The starting design was a 79-residue minibinder with three helices and a short stretch of β-structure, directed against a bacterial protein of the low molecular weight phosphatase family. All structures and outcomes described here were computed, and none was measured.

Target sequence: MKTVLFLCSGNYYRSRFAEEYFNHLAREQECDWRAESRGLVADRPNGNVGPMSPLAQAALRAQGIATPAAPRAPQQVTAGELATATVVIALKEAEHRPMLARRFPEYEDEVVYWTVHDLDVATADQVLPALAGAVAELLAQLCRADQGVNKDLTPAKHLLNNSAAQ

Starting binder sequence: MFSDFRRIWREIKAELSKGGDISERQIDVVANMLVRQFRRNRGRKEVTFLVGGRRFVVRNRRDFRRLLREVRRELRRAR

The binder lay against the target mainly through its second helix. There, Val29 and Met33 rested on a nonpolar patch around target Val87, while Asn32, Arg36, Arg39 and Arg40 hydrogen-bonded to the target backbone. Binder Arg6, Arg25 and Arg39 formed salt bridges with target Asp109, Glu137 and Glu110, respectively. Each mutant was compared with the parent, meaning the best design up to that point, and substitutions always refer to the binder.

## Mutant 1

Relative to the starting design, Gln26Ala/Val30Thr/Arg36Lys/Thr48Val was predicted to bind better, and it became the parent. In helix 2, Ala26 retained the backbone hydrogen bond to target Gln141, and the Thr30 hydroxyl allowed a hydrogen bond to that residue where valine had only grazed it. Lys36 kept the arginine's bonds to the backbone of target Leu82, Ala83 and Ala85, and also packed against Ala85 and Thr86. This site lies at the end of a target helix, where exposed carbonyls suit a cation. On the first strand, Val48 gained contact with target Leu153. The pose shifted, bringing binder Met33 against target Leu142 and removing the bond from binder Arg39 to the target Glu106 backbone. No single substitution could be credited.

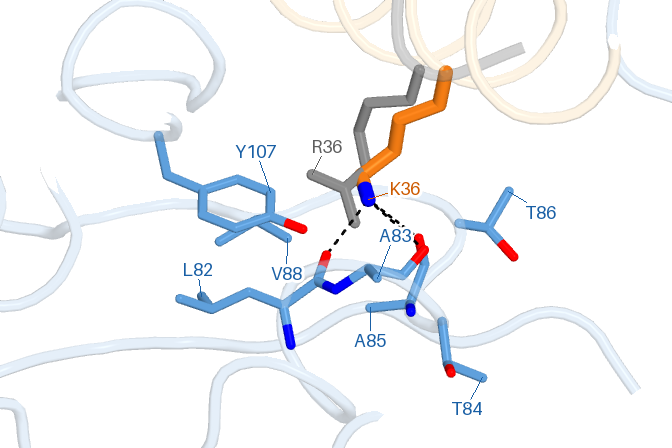
Arg36Lys near target Leu82, Ala83, Ala85 and Thr86, with the old side chain in gray, the new one in orange and target residues in blue. Throughout, dashed lines are the polar contacts of just the one model drawn; a bond that most other predictions lack is treated as absent in the text.

## Mutant 2

Against this target, Met33Leu/Leu75Arg made for a far worse predicted binder, with no reliable pose. In the parent, Met33 lay among target Trp33, Thr86, Val87 and Leu142, whereas Leu75, in helix 3, only brushed target Gln141. Branched leucine may have fitted less well than flexible methionine, although the new charge at position 75 could also have been responsible.

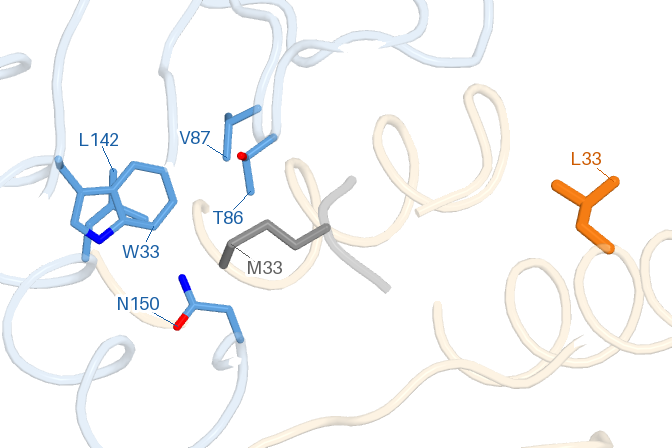
Met33Leu, overlaid on the parent pose, with target Trp33, Thr86, Val87 and Leu142.

## Mutant 3

Predicted binding was severely impaired by Ile8Val/Trp9Tyr/Arg25Asn/Ala78Gln. The helix 1 substitutions changed little at the interface. At the start of helix 2, however, Arg25 had packed against target Trp114 and Ala134 and paired with Glu137, and the short, neutral asparagine offered only a hydrogen bond to Trp114. Gln78, in helix 3, added contact with target Val149. The pose moved, and binder Met33 and Arg40 lost their contacts with target Leu142 and Ala83, respectively. Loss of the salt bridge was a plausible cause.

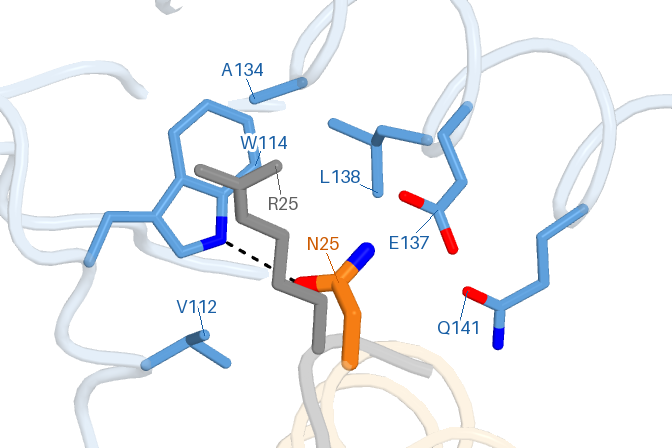
Arg25Asn beside target Trp114, Ala134 and Glu137.

## Mutant 4

Thr30Leu/Lys36Val left the binder much weaker in the prediction, and it could not be placed with confidence. Both substitutions removed hydrogen-bonding groups from helix 2. Leucine could not reproduce the bond from Thr30 to target Gln141, and valine had neither the reach nor the charge to engage the target carbonyls held by Lys36.

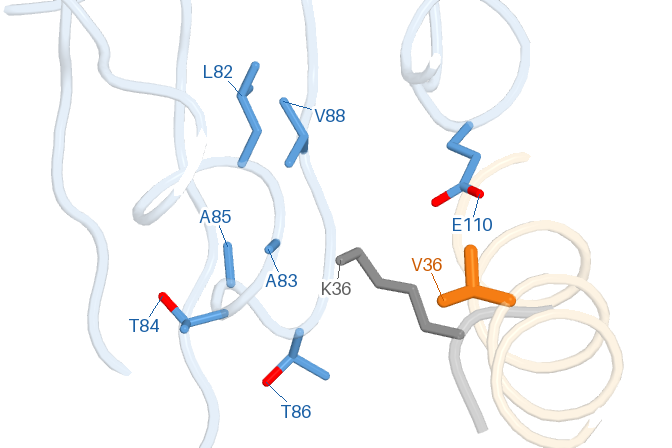
Lys36Val with target Leu82, Ala83, Ala85 and Thr86.

## Mutant 5

With Arg6Tyr/Arg40Tyr in place, the modelled binder fell far short of the parent and had no dependable pose. Arg6, in helix 1, had paired with target Asp109, and Arg40, late in helix 2, had bonded to the backbone of target Ala83 and Thr84. Neutral, rigid tyrosine was probably a poor replacement at one or both of these electron-rich sites.

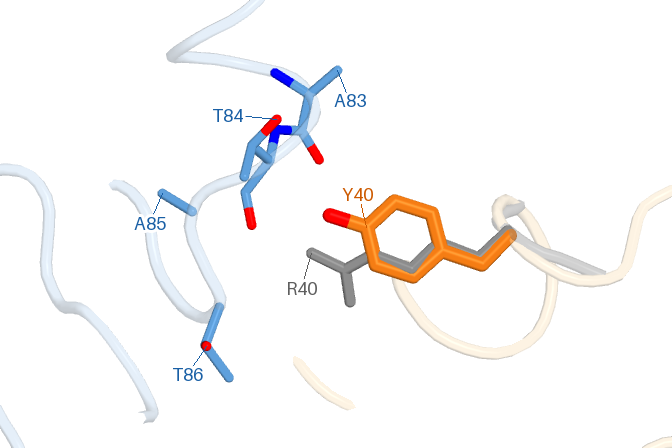
Arg40Tyr, superimposed on the parent pose, near target Ala83 and Thr84.

## Mutant 6

Compared with the parent, Asp28Glu/Val29Ile was predicted to be far worse, and no convincing complex emerged. Asp28 had rested on target Val112, and Val29 on target Val87, Leu138 and Gln141. Each substitution added just one carbon without changing chemical character, which suggested that this part of helix 2 had little spare room.

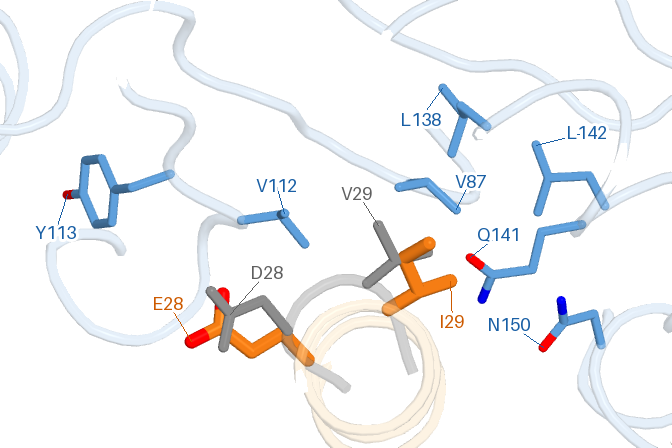
Val29Ile and Asp28Glu among target Val87, Val112, Leu138 and Gln141.

## Mutant 7

Met33Asn/Gly53Val made for a much poorer predicted binder, whose position on the target was unresolved. Asparagine put a short polar group where methionine had covered target Val87 and Leu142. Gly53 had no persistent target contact, but valine could have strained its loop, so the effect could not be assigned to position 33 alone.

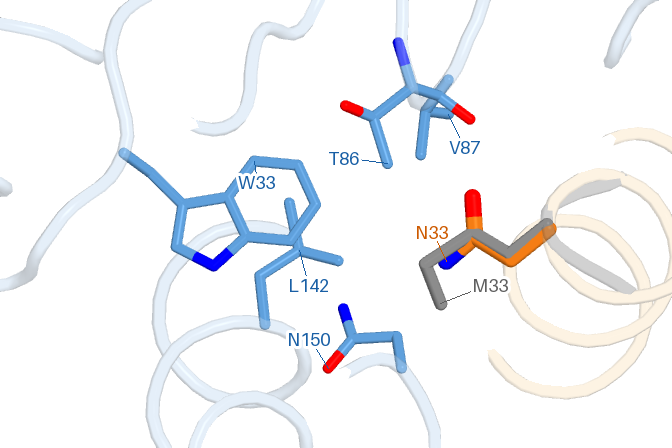
Met33Asn, mapped onto the parent pose, with target Trp33, Val87 and Leu142.

## Mutant 8

Binding was predicted to be impaired by Arg6Leu/Ala78Val. Leu6 still touched target Asp109 but could not form the salt bridge. Val78 packed against target Arg144 in place of the backbone hydrogen bond made by alanine, and the pose shifted. Nonpolar contact apparently did not compensate for the lost polar interactions.

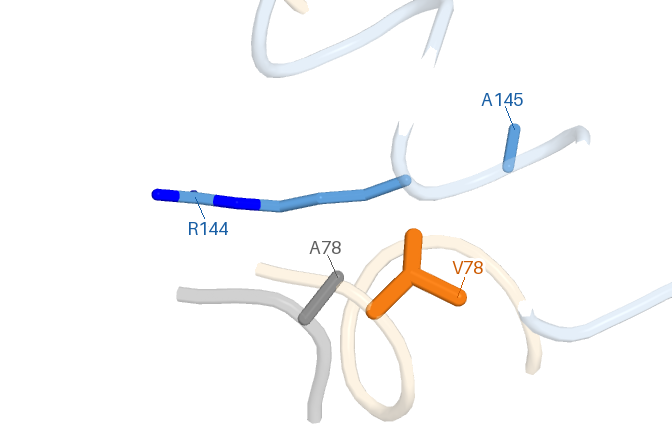
Ala78Val next to target Arg144 and Ala145.

## Mutant 9

Val29Arg/Val48Thr left a far weaker binder in the model, without a credible pose. Arginine brought a long, charged side chain to the small site bounded by target Val87, Leu138 and Gln141. This seemed the likelier cause, since Val48Thr merely restored the starting residue, albeit in place of a valine that had packed against target Leu153.

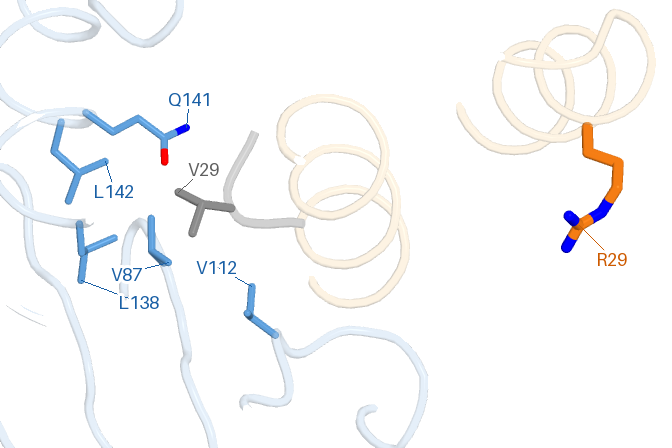
Val29Arg, overlaid on the parent pose, among target Val87, Leu138 and Gln141.

## Mutant 10

With Phe5Leu/Asn32Asp/Leu50Ile/Glu74Val in place, the binder was predicted to underperform the parent by a wide margin, and its placement was uncertain. Asn32, in the middle of helix 2, had hydrogen-bonded to the backbone of target Val88 and Glu110. Aspartate cannot donate such bonds and would bring negative charge to an acidic loop. Leu50 had paired with target Val149 through its backbone, while Phe5 and Glu74 had made little or no contact. Asn32Asp offered the clearest explanation, but was not tested alone.

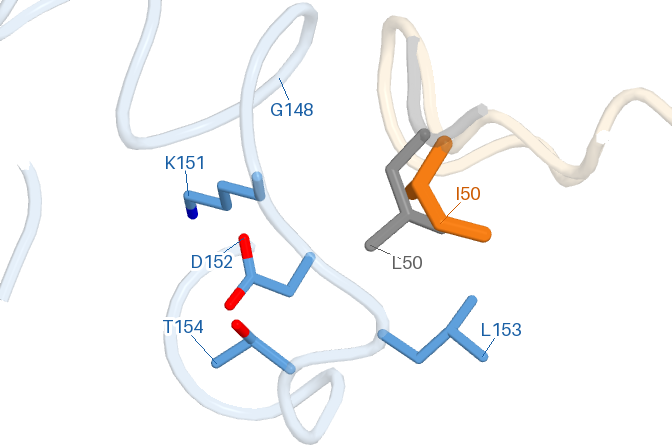
Leu50Ile, superimposed on the parent pose, near target Lys151, Asp152 and Leu153.

## Mutant 11

Relative to the parent, Phe5Tyr/Leu50Glu was predicted to bind better, and it was carried forward as the new parent. Tyr5 packed against target Glu110, which phenylalanine had scarcely reached, and binder Trp9 settled against target Glu110 and Val111. Glu50 lost the backbone pairing with target Val149 and only skimmed it, and binder Arg40 lost its bond to target Ala83. Closer seating of helix 1, perhaps helped by the more polar ring beside an acidic loop, may have outweighed these losses, though the two substitutions were not separated.

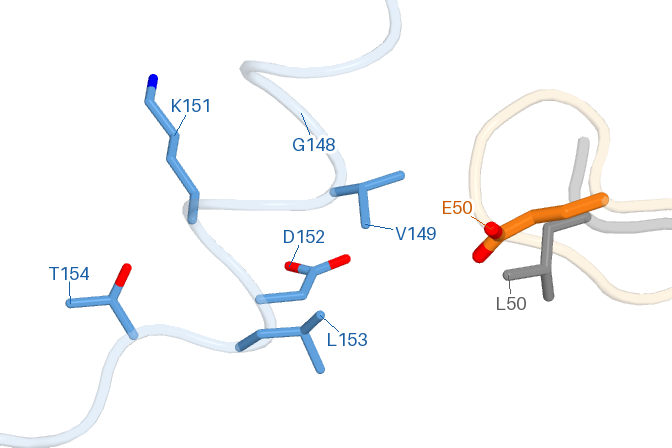
Leu50Glu near target Val149, Lys151 and Leu153.

## Mutant 12

Trp9Tyr/Arg25Asn/Lys36Arg/Ala78Gln made for a worse predicted binder than the new parent. Tyr9 exchanged contact with target Val111 for Asp109. Asn25 again bonded to target Trp114, but gave up the salt bridges that arginine made in this parent with target Asp118 and Glu137. Arg36 kept the backbone bonds to target Leu82 and Ala85 but not Ala83, and Gln78 lost the backbone bond to target Arg144. In the shifted pose, binder Arg39 reached target Tyr107 and binder Arg40 bonded to target Ala85, apparently without offsetting the losses.

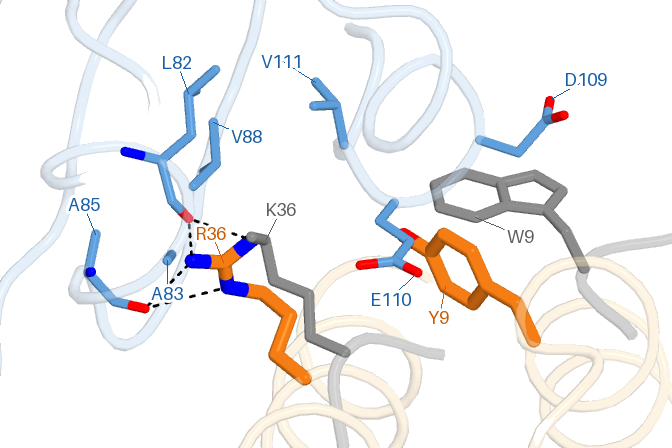
Lys36Arg and Trp9Tyr with target Leu82, Ala85, Asp109, Glu110 and Val111.

## Mutant 13

Predicted binding was greatly reduced by Arg6His/Lys36Met/Arg39Asp/Leu75Phe, which yielded no trustworthy pose. The parent's Arg6, Lys36 and Arg39 had engaged target Asp109, the helix-end carbonyls and Glu110, respectively. Histidine is largely uncharged, methionine approximates lysine's length without its amine, and aspartate would repel Glu110. This combined loss of positive charge probably mattered more than the change at the peripheral Leu75.

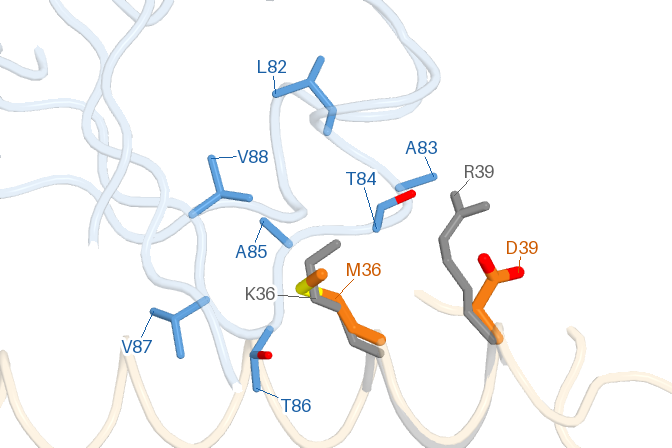
Lys36Met and Arg39Asp, mapped onto the parent pose, with target Leu82, Ala83, Ala85 and Thr86.

## Mutant 14

Arg25Asn/Val29Thr left the binder far weaker by prediction. Asn25 made only glancing contacts with target Trp114, Glu137 and Gln141, and formed no salt bridge. Thr29, similar to valine in shape but polar, stayed against target Val87 and Gln141 while losing Leu138. Both the charge pairing and the nonpolar packing were thus diminished, and either could have accounted for the result.

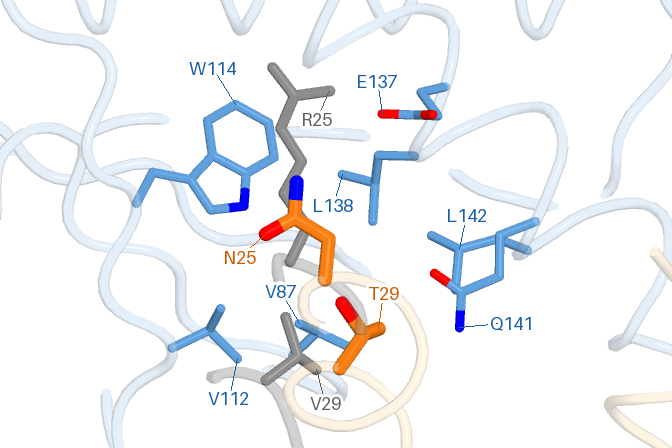
Val29Thr and Arg25Asn with target Val87, Trp114, Glu137 and Leu138.

## Mutant 15

With Arg25His/Asp28Met/Met33Gln/Ala78Glu in place, the modelled binder trailed the parent badly and lacked a well-defined pose. Histidine was unlikely to sustain the salt bridges of Arg25, Met28 added bulk beside target Val112, and Gln33 set an amide against target Val87. Glu78 could in principle have paired with target Arg144, but there was no reliable structure in which to assess this.

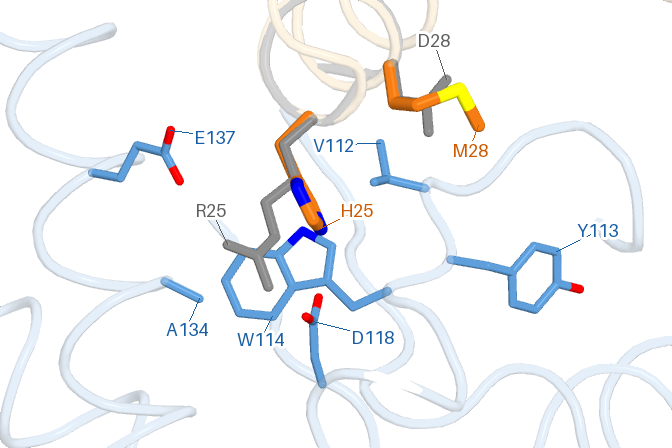
Arg25His and Asp28Met, overlaid on the parent pose, near target Val112, Trp114, Asp118 and Glu137.

## Mutant 16

Compared with the parent, Arg6Ile/Ala26Lys/Asp28Gln/Glu50Ala was predicted to be far worse. Ile6 lost the salt bridge to target Asp109 and only brushed Glu110. The other substitutions added contacts: Lys26 packed against target Gln141, Gln28 bonded to the target Tyr113 backbone, and Ala50 met target Leu153. The missing salt bridge was consistent with earlier mutants, but the contacts did not fully explain so large a decline.

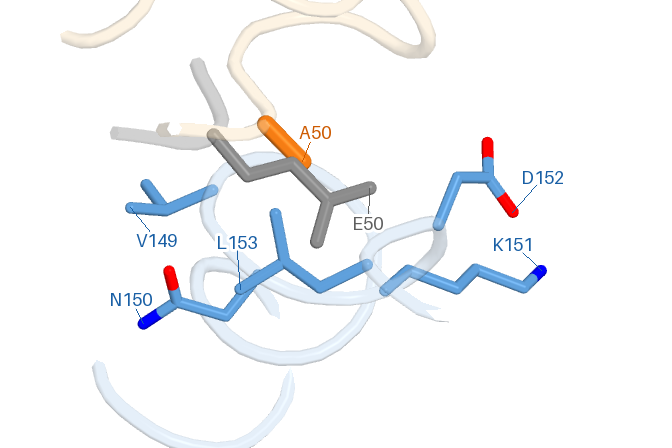
Glu50Ala beside target Val149 and Leu153.

## Mutant 17

Arg6His/Asp28Tyr/Asn32Arg/Glu50Pro made for a much worse predicted binder, which could not be positioned reliably. Besides replacing the arginine that paired with target Asp109, it put large side chains where the compact Asp28 and Asn32 had lain against target Val112. Crowding there may have broken the bonds from position 32 to the target backbone, and proline could have distorted the binder's first strand.

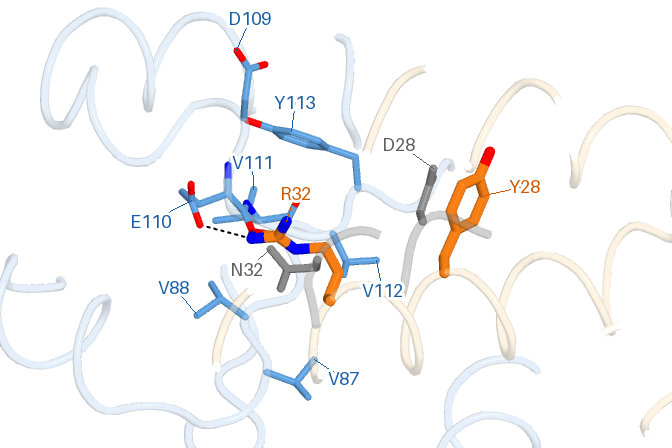
Asn32Arg and Asp28Tyr with target Val88, Glu110 and Val112.

## Final design and target preferences

The best design was mutant 11, which carried Phe5Tyr/Gln26Ala/Val30Thr/Arg36Lys/Thr48Val/Leu50Glu. It was predicted to bind far better than the starting design, and its interface was modelled with confidence.

Final binder sequence: MFSDYRRIWREIKAELSKGGDISERAIDVTANMLVKQFRRNRGRKEVVFEVGGRRFVVRNRRDFRRLLREVRRELRRAR

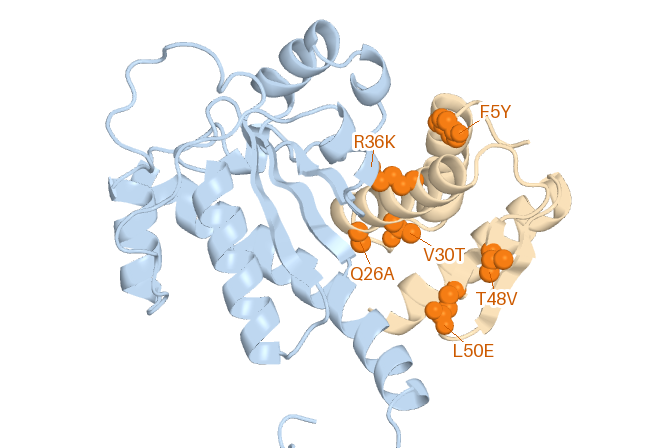
The final complex, with the target in pale blue, the binder in pale orange and side chains that differ from the start as orange spheres.

Because substitutions were always made in groups, the preferences at individual positions remained inferences. The predictions favored a closely fitted helix 2, with small, nonpolar Val29 against target Val87 and Leu138, flexible Met33 against Val87, and compact Asp28 and Asn32 beside Val112, the asparagine also bonding to the target backbone. Around this center they favored cations: Arg6 for target Asp109, Arg25 for Asp118 and Glu137, Arg39 for Glu110, and Lys36 for the helix-end carbonyls. The best design also presented Ala26 and Thr30 to target Gln141, the aromatic Tyr5 and Trp9 to the loop around Glu110, and Ala78 to Arg144.

The predictions argued against removing those positive charges, enlarging residue 28, 29 or 32, introducing polar groups at 29 or 33, and placing an acid at 32 or 39. Additional contacts at the periphery did not rescue mutants that had lost a salt bridge.